# Recognizing a plasmid stabilization protein with a minibinder

A tryptophan near the start of the target, a plasmid stabilization system protein from Alphaproteobacteria, lay where the two parts of the binding site met. Its side chain adjoined a helical face with a nonpolar centre and a charged rim, while its backbone belonged to a neighbouring patch of strands.

Target sequence: MKRPVVWAADATRDALNILSHIAEDDPDVAERIVDLIKAAGTSLGEIPTGRPGPVSGTFEKSLAPLPWILCYAVDDVPDEQRILILRVIHTARSWPKDAWPEQT

Starting minibinder, 76 residues: QLSKKKKKKRRKNRLLKRVLRSLMGEAFRQVFGEEEEEEEEEEEEELENFDFEEFYNKVAKVNRRLTRRFYRRRRQ

Backbone model:
């Protein structure tokens, strides 16, 4: 791992909301998805492969075939860059985005 | 049945705790210390009475401090 990856509280809340719903139906699936989401975030520290996001200074990494996008920023720290994962966005709920409990 | 429902709730709460530890690990360690790494597989009753929002808020408060620079600028 080249760059530390840090998850913002909002991104963690996004993930928790997603996983809480999945775990109600299938806890085994929820556990596997946790691992996949964590691994995807970690890989951004090695190679930040996202495209520019809708907010200046942010980027989006699709988690296809999973229906989520990681929104992140690169923290320009003098000694070492960090990946800050800002949000986890569910692509299947693309419009309107207020279909689940998220902070604005 | 109640027994089955309680097992499901405990399993979900254990998963949510693991997610917090996995994603906000630095903040988690500052709040609970390194001894928490030996597992928090407490008695099953503890997991049933788990106040997840309080747990999350404690870790998130520290995590926001650690990420304040980007979090505030990003959220404006």
């Amino acid at each position: 791992m080249k760059r530390p990856v840090v998850w913002a509280a909002d991104a963690t809340r996004d993930a928790l909301n997603i996983l809480s719903h999945i775990a109600e139906d299938d806890p085994d699936v929820a556990e596997r998805i946790v691992d996949l989401i964590k691994a995807a975030g970690t890989s951004l520290g090695e190679i930040p492969t996202g495209r520019p996001g809708p907010v200046s200074g942010t980027f989006e990494k699709s988690l296809a075939p999973l229906p989520w996008i990681l929104c992140y920023a690169v923290d320009d720290v003098p000694d070492e860059q960090r990946i800050l994962i800002l949000r986890v966005i569910h692509t299947a709920r693309s419009w309107p985005k207020d279909a689940w409990p998220e902070q604005t | 049945q109640l027994s089955k429902k309680k097992k499901k709730k405990r399993r979900k709460n254990r998963l949510l705790k693991r997610v917090l530890r996995s994603l906000m690990g630095e903040a988690f360690r500052q709040v609970f210390g390194e001894e928490e790494e030996e597992e928090e597989e407490e008695e099953e009753e503890e997991l049933e009475n788990f106040d997840f929002e309080e747990f999350y808020n404690k870790v998130a408060k520290v995590n926001r401090r650690l990420t304040r620079r980007f979090y505030r600028r990003r959220r404006q």

All structures and binding outcomes here were predicted by computation, and none was measured at the bench.

At the start, the binder's first helix laid Leu15, Leu16, Val19 and Leu23 along the helical face. Its fourth helix hydrogen-bonded through Asn63 to the backbone of that target tryptophan, Trp7, and rested Phe70 on the strands. Each trial applied mutations to the running best.

## The strand patch and the surroundings of Trp7

Trial 1 combined p.Phe70Ile, p.Tyr71Ala and p.Arg75Gln, and the model found binding about as likely as before. Ile70 lost the phenylalanine's contacts with target Ala73, Asp75 and Leu84, while the other replaced residues had only grazed the target. This end of the binder apparently contributed little at this stage. The starting design was retained.

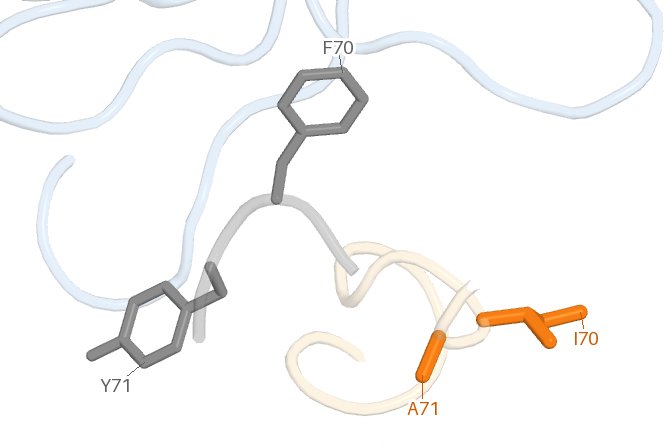
The p.Phe70Ile and p.Tyr71Ala mutations, with old side chains in gray overlaid on the new pose in orange, and no target residue (otherwise blue) near enough to draw. Each close-up shows one of several predicted models, with close polar atoms joined by dashes; the discussion ignores those that don't recur across predictions.

Trial 2 introduced p.Leu20Glu, p.Glu53Asp and p.Phe70Val, which made binding far less likely by the model. No reliable pose emerged, so the new contacts were unknown. Binder Leu20 had lain near target Thr12 and Leu16, and Glu53 had paired with target Arg13. A carboxylate beside the nonpolar face may have been costly, but its effect could not be separated from the others.

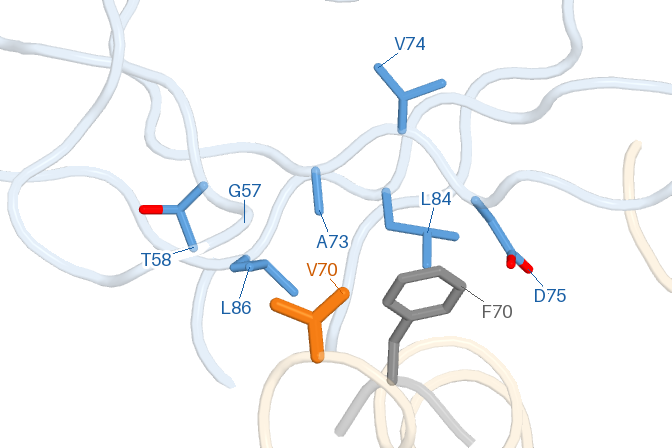
The p.Phe70Val mutation, with target residues including Ala73, Asp75, Leu84 and Leu86.

Trial 3 brought p.Leu23Met, p.Asn63His and p.Arg74Tyr. The design was more likely to bind, by the model, and became the running best. Where Arg74 had only brushed the target, Tyr74 lay against target Thr58, Ala73, Leu84 and Leu86, a largely nonpolar surface suited to a ring. His63 kept the bond to the target's Trp7 backbone and added contact with its Ala9. Met23 stayed on target Trp7 and Thr12, exchanging Lys38 for Ala15. Any of these could have contributed.

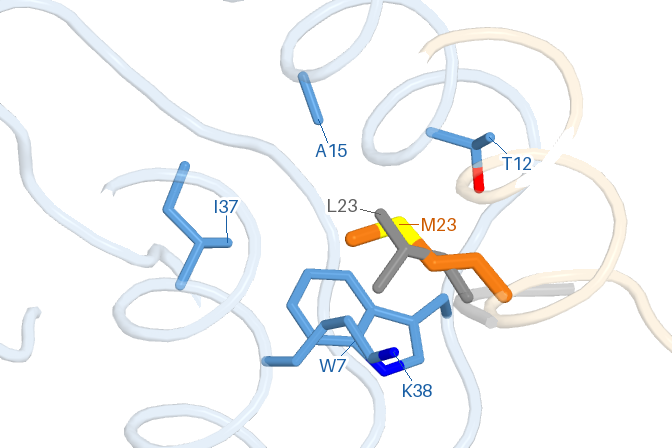
The p.Leu23Met mutation among target Trp7, Thr12, Ala15, Ile37 and Lys38.

## The helical face and its rim

With p.Arg11Gln, p.Leu15Phe and p.Leu16Phe, trial 4 was predicted less likely to bind. Gln11 still touched target Pro27 but lacked the arginine's salt bridges to target Asp28 and Glu31. Phe15 reached further across the nonpolar face, and Phe16 remained on target Leu16 and Ser20. The lost charge pairing was a plausible cause, although the bulkier rings may also have fitted poorly.

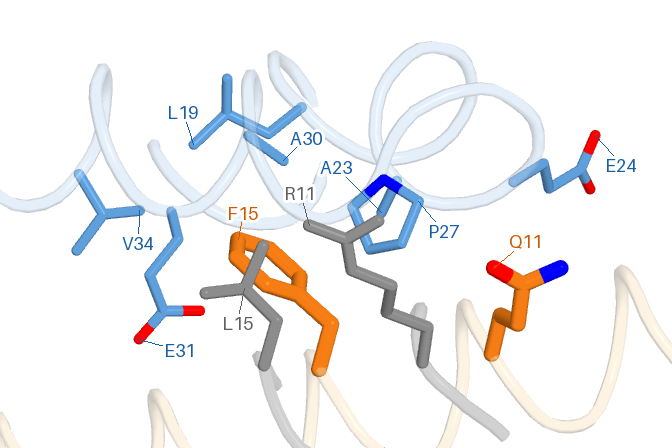
The p.Leu15Phe and p.Arg11Gln mutations beside target Leu19, Ala23, Pro27, Glu31 and Val34.

Trial 5 made p.Met23Leu, p.Glu39Ser and p.Phe55Ala, and the model judged binding more likely. The restored Leu23 touched target Trp7 and Thr12, while positions 39 and 55 had no lasting target contact before or after. The contacts did not explain the gain. This became the running best, carrying Ser39, Ala55, His63 and Tyr74.

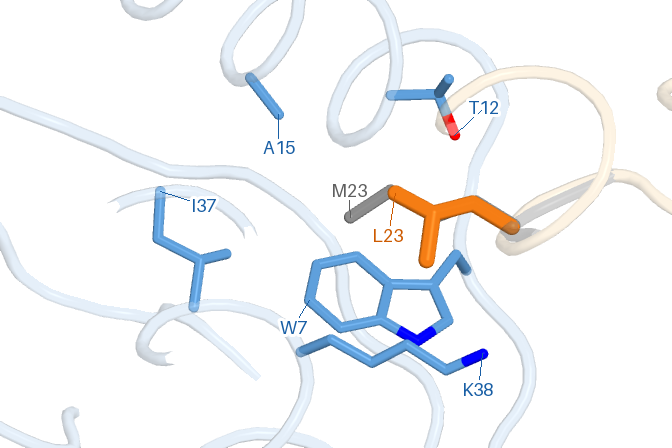
The p.Met23Leu mutation among target Trp7, Thr12, Ala15, Ile37 and Lys38.

In trial 6, p.Phe52Val, p.Ala60Ser and p.Gln76Ala left the modelled likelihood of binding essentially unchanged. Val52 gained contact with target Leu16, Ser60 stayed at the fringe of target Ala9, and Ala76 only skimmed the surface. These positions seemed peripheral, and the mutations were not kept.

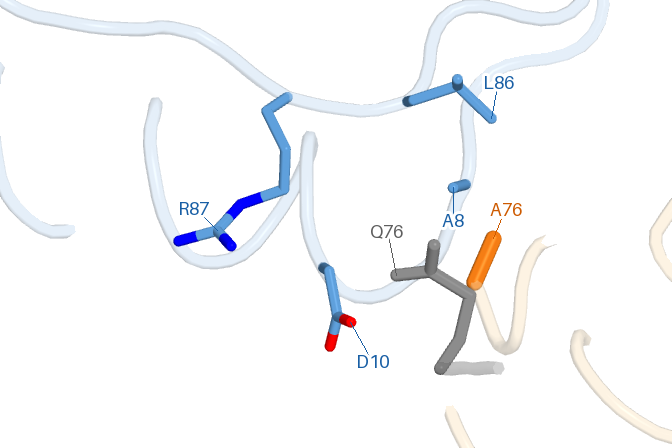
The p.Gln76Ala mutation near target Ala8, Asp10, Leu86 and Arg87.

Trial 7 tested p.Arg11Met, p.Arg73Lys and p.Arg75Ile. Binding became less likely by the model. Met11 preserved contact with target Pro27 but could not pair with its Asp28 and Glu31. Lys73 gained a salt bridge to target Asp75, and Ile75 met target Leu86, without making up the difference. Like trial 4, this suggested that the acidic rim favored a positive charge at binder position 11.

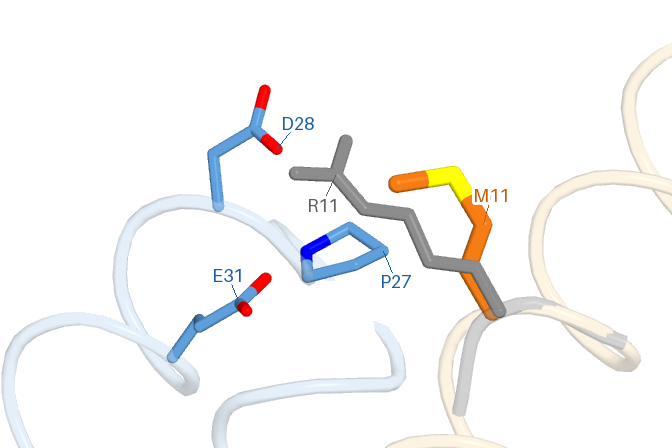
The p.Arg11Met mutation beside target Pro27, Asp28 and Glu31.

## The strand backbone and the aromatic cluster

Trial 8 joined p.His63Glu, p.Phe70Leu and p.Tyr74Phe in a design far less likely to bind, according to the model. Glu63 lost the hydrogen bond to the target's Trp7 backbone. Leu70 kept target Leu84 but left Val6 and Arg82, while Phe74 stayed on target Ala73 and Leu86. Binder Tyr71 also lost a bond to the target's Val6 backbone. If position 63 served as a hydrogen-bond donor, as histidine and asparagine both can, a carboxylate would have been a poor substitute.

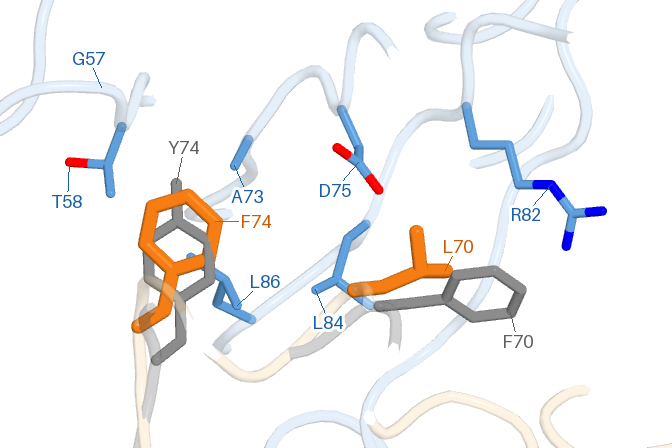
The p.Tyr74Phe and p.Phe70Leu mutations against target Thr58, Ala73, Asp75, Leu84 and Leu86.

After p.Ser22Asp, p.His63Asn and p.Phe70Met in trial 9, the model rated binding less likely. Asp22 formed a salt bridge with target Lys38, Asn63 kept the bond to target Trp7, and Met70 covered much the same surface as phenylalanine. The cost may have been indirect, since binder Thr67 and Tyr71 both lost their hold on target Val6, and binder Arg18 came near the like-charged target Lys38.

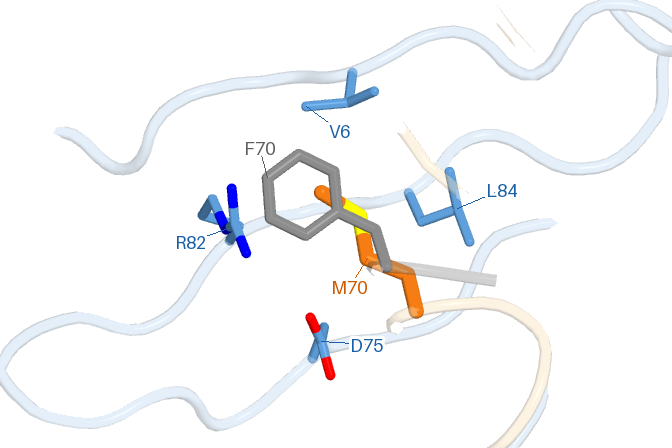
The p.Phe70Met mutation with target Val6, Asp75, Arg82 and Leu84.

Trial 10, comprising p.Arg11Glu, p.Tyr71Glu and p.Gln76Thr, lowered the predicted likelihood of binding. Tyr71, marginal at the start, was well seated in the running best, where it hydrogen-bonded to the backbone of target Val6, Ala8 and Ile85 and leaned on target Leu84 and Leu86. Glu71 managed only contact with target Ala8 and a bond to the target's Ala9 backbone. Glu11 meanwhile forfeited the salt bridges at the acidic rim. Either loss could have mattered.

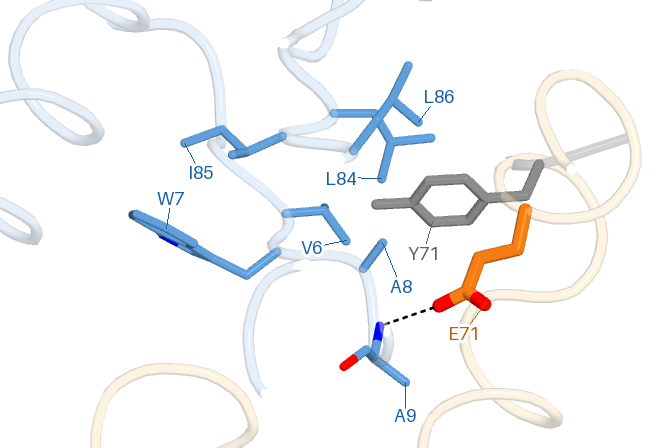
The p.Tyr71Glu mutation beside target Val6 through Ala9 and Leu84 through Leu86.

Trial 11 carried p.Leu15Phe, p.Tyr71Phe and p.Tyr74Arg, and was less likely to bind by the model. Phe71 packed broadly and made new backbone bonds to target Trp100 and Gln103, but lacked the tyrosine's hydrogen bonds. Arg74 left the nonpolar patch. Phe15 added target Leu19 and Ala23 to its contacts, while binder Arg11 lost its salt bridges. Wider packing apparently did not offset these losses.

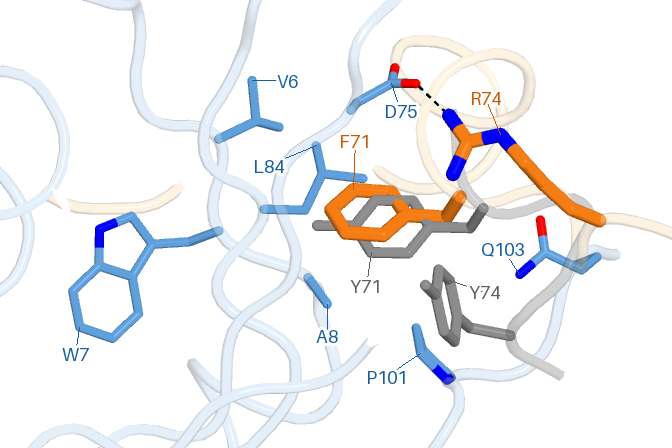
The p.Tyr71Phe and p.Tyr74Arg mutations with target Val6, Trp7, Ala8, Leu84, Pro101 and Gln103.

## The helical face near Lys38

Trial 12 applied p.Ser22Asp, p.Glu34Ala and p.Glu53Lys. By the model, binding was about equally likely, and the running best stood. Asp22 replaced a hydrogen bond to target Lys38 with a salt bridge, Lys53 gave up the bridge to target Arg13, and binder position 34 stayed out of contact. Either these charge pairs mattered little or their effects cancelled.

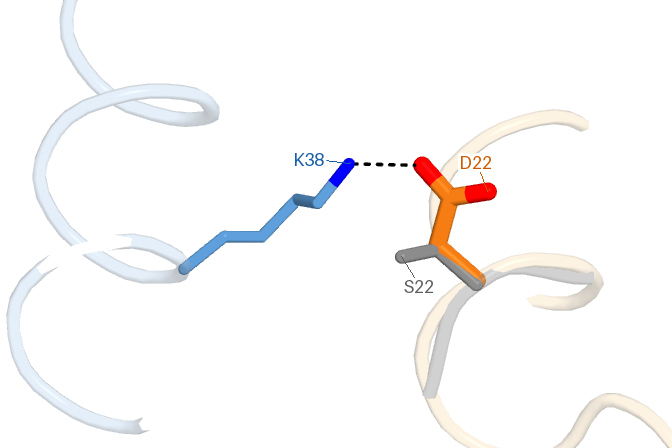
The p.Ser22Asp mutation beside target Lys38.

In trial 13, p.Arg18Asn, p.Val19Ile and p.Leu20Trp made predicted binding far less likely. Asn18 lost the salt bridge to target Asp35. Ile19 kept target Val34 but shifted from the target's Leu16 to its Leu19, and Trp20 remained on target Leu16. Binder Leu15 lost contact with target Val34. Added bulk may have disturbed the seating of the helix just as a charged anchor was removed.

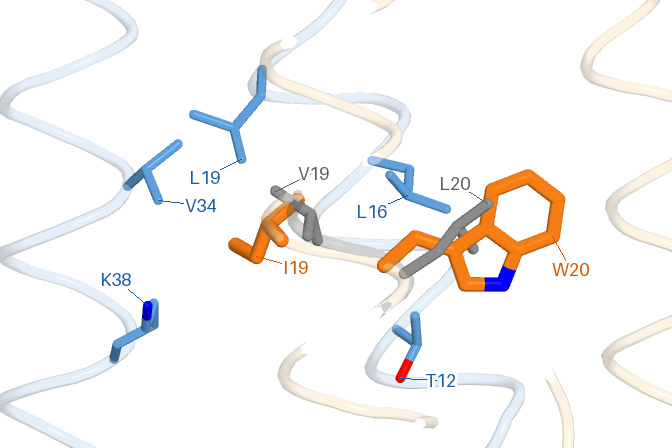
The p.Val19Ile and p.Leu20Trp mutations against target Thr12, Leu16, Leu19, Val34 and Lys38.

## The two ends of the interface

Trial 14 used p.Leu15Val, p.Phe70Arg and p.Tyr74Arg, which the model found less likely to bind. Val15 lost target Val34 and picked up target Ala23 and Pro27. Neither arginine settled on the target, so the ring contacts around its Leu84 disappeared. Charged, flexible side chains seemed ill suited to this patch, even with target Asp75 nearby.

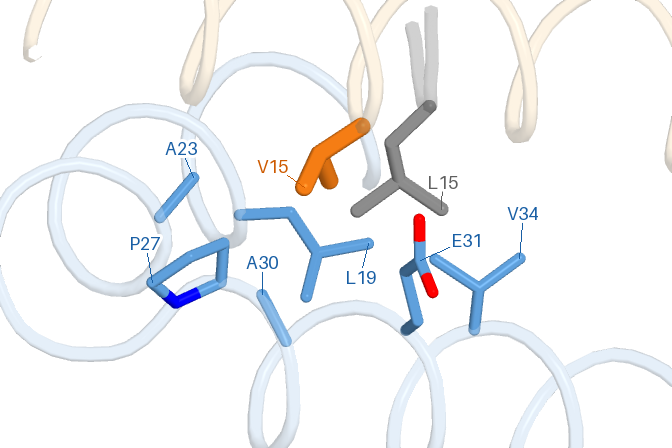
The p.Leu15Val mutation among target Leu19, Ala23, Pro27, Ala30, Glu31 and Val34.

The mutations of trial 15 were p.Leu16Phe, p.Phe70Tyr and p.Tyr71Gln, and the computed likelihood of binding fell. Phe16 touched the same residues as the leucine had. Tyr70 gained a hydrogen bond to target Arg82 but left target Leu84. Gln71 retained only contact with target Ala8, suggesting that a polar group alone could not replace tyrosine's combination of ring and hydroxyl.

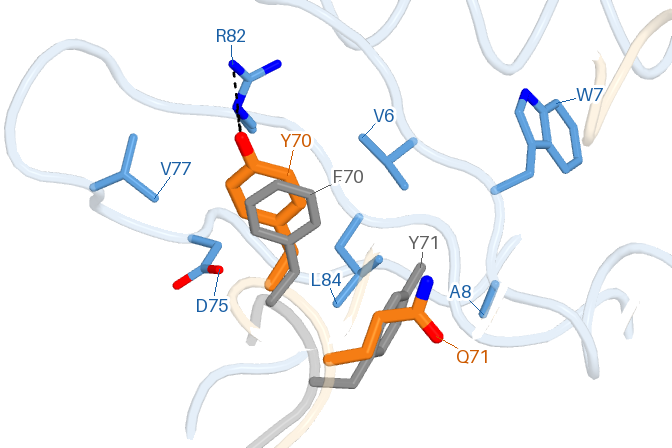
The p.Tyr71Gln and p.Phe70Tyr mutations with target Val6, Ala8, Val77, Arg82 and Leu84.

Trial 16 combined p.Lys12Arg, p.His63Asp and p.Gln76Tyr. The model judged it far less likely to bind. Arg12 kept the salt bridge to target Glu24, and Tyr76 found no stable partner. Asp63 lost the bond to the target's Trp7 backbone, and salt bridges to target Asp35 and Arg13 vanished elsewhere. As in trial 8, an acid at position 63 accompanied a large decline, although neither trial isolated it.

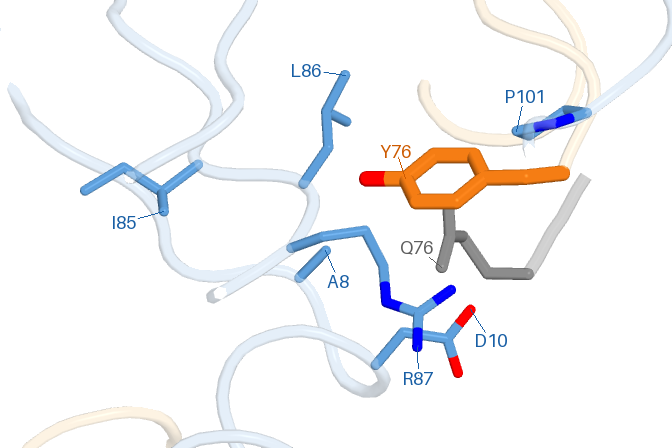
The p.Gln76Tyr mutation near target Ala8, Asp10, Ile85, Leu86, Arg87 and Pro101.

With p.Phe70His, p.Tyr74Ile and p.Gln76Met, trial 17 was less likely to bind in the model. His70 kept the phenylalanine's partners, but Ile74 reached only target Ala73, losing Leu84 and Leu86. Met76 made no lasting contact, and binder Tyr71 came away from target Val6. Nonpolar character at position 74 seemed insufficient without the reach of a ring.

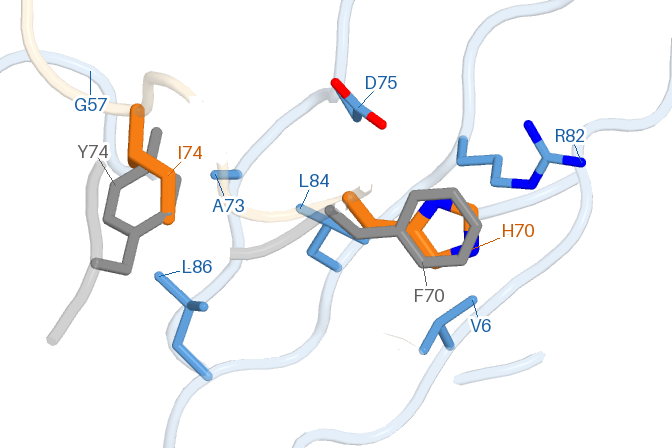
The p.Phe70His and p.Tyr74Ile mutations over target Val6, Ala73, Arg82, Leu84 and Leu86.

Trial 18 introduced p.Lys8Asn, p.Glu53Asn and p.Tyr71Gln, and binding was predicted to be less likely. Binder position 8 was marginal before and after. Asn53 lost the bridge to target Arg13, a loss tolerated in trial 12. Gln71, which merely grazed target Ala8 and Ala9, was therefore the likelier cause, having surrendered both the tyrosine's packing and its hydrogen bonds.

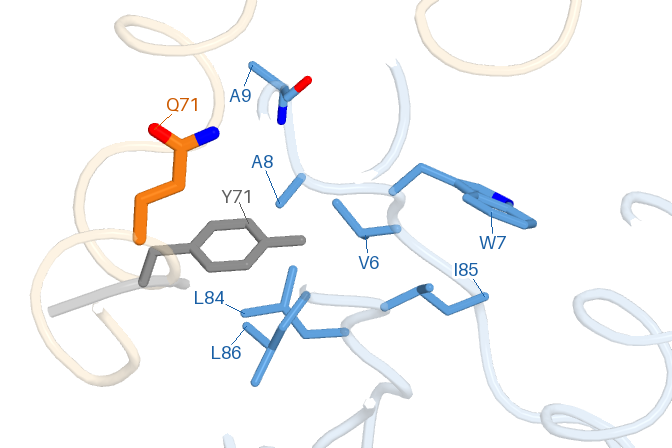
The p.Tyr71Gln mutation beside target Val6 through Ala9 and Leu84 through Leu86.

## The whole interface

The best design overall came from trial 5 and was, by the model, far more likely to bind than the start. It carried p.Glu39Ser, p.Phe55Ala, p.Asn63His and p.Arg74Tyr, and its interface was predicted with confidence.

Final sequence: QLSKKKKKKRRKNRLLKRVLRSLMGEAFRQVFGEEEEESEEEEEEELENFDFEEAYNKVAKVHRRLTRRFYRRYRQ

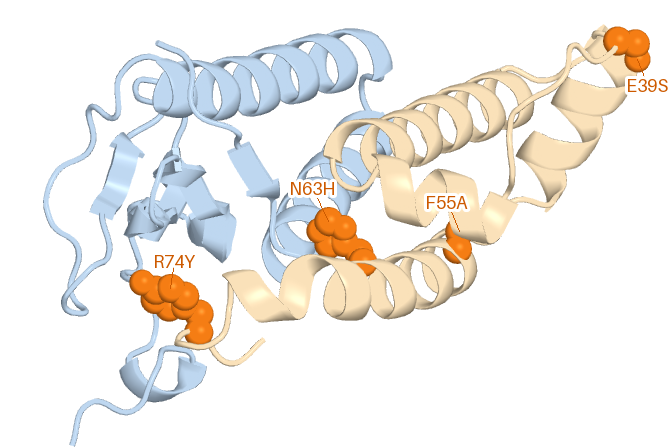
The whole final complex, with the target pale blue, the binder pale orange and side chains that differ from the start as orange spheres.

On the target's strands, the predictions favored a cluster of binder rings: Phe70 on target Val6, Arg82 and Leu84, Tyr74 across target Ala73, Leu84 and Leu86, and Tyr71 combining packing with hydrogen bonds to the target backbone. They also favored a residue at position 63 able to bond to the backbone of target Trp7, histidine in the best design.

On the helical face, they favored moderately sized aliphatic side chains at binder positions 15, 16, 19, 20 and 23, bordered by Arg11 and Arg18 facing target Asp28, Glu31 and Asp35. Designs fared worse with an acid at 63, without the positive charge at 11, with larger rings along the first helix, or with substitutions in the established aromatic cluster. Because mutations always came in groups, these preferences remained inferences, firmest where different trials agreed.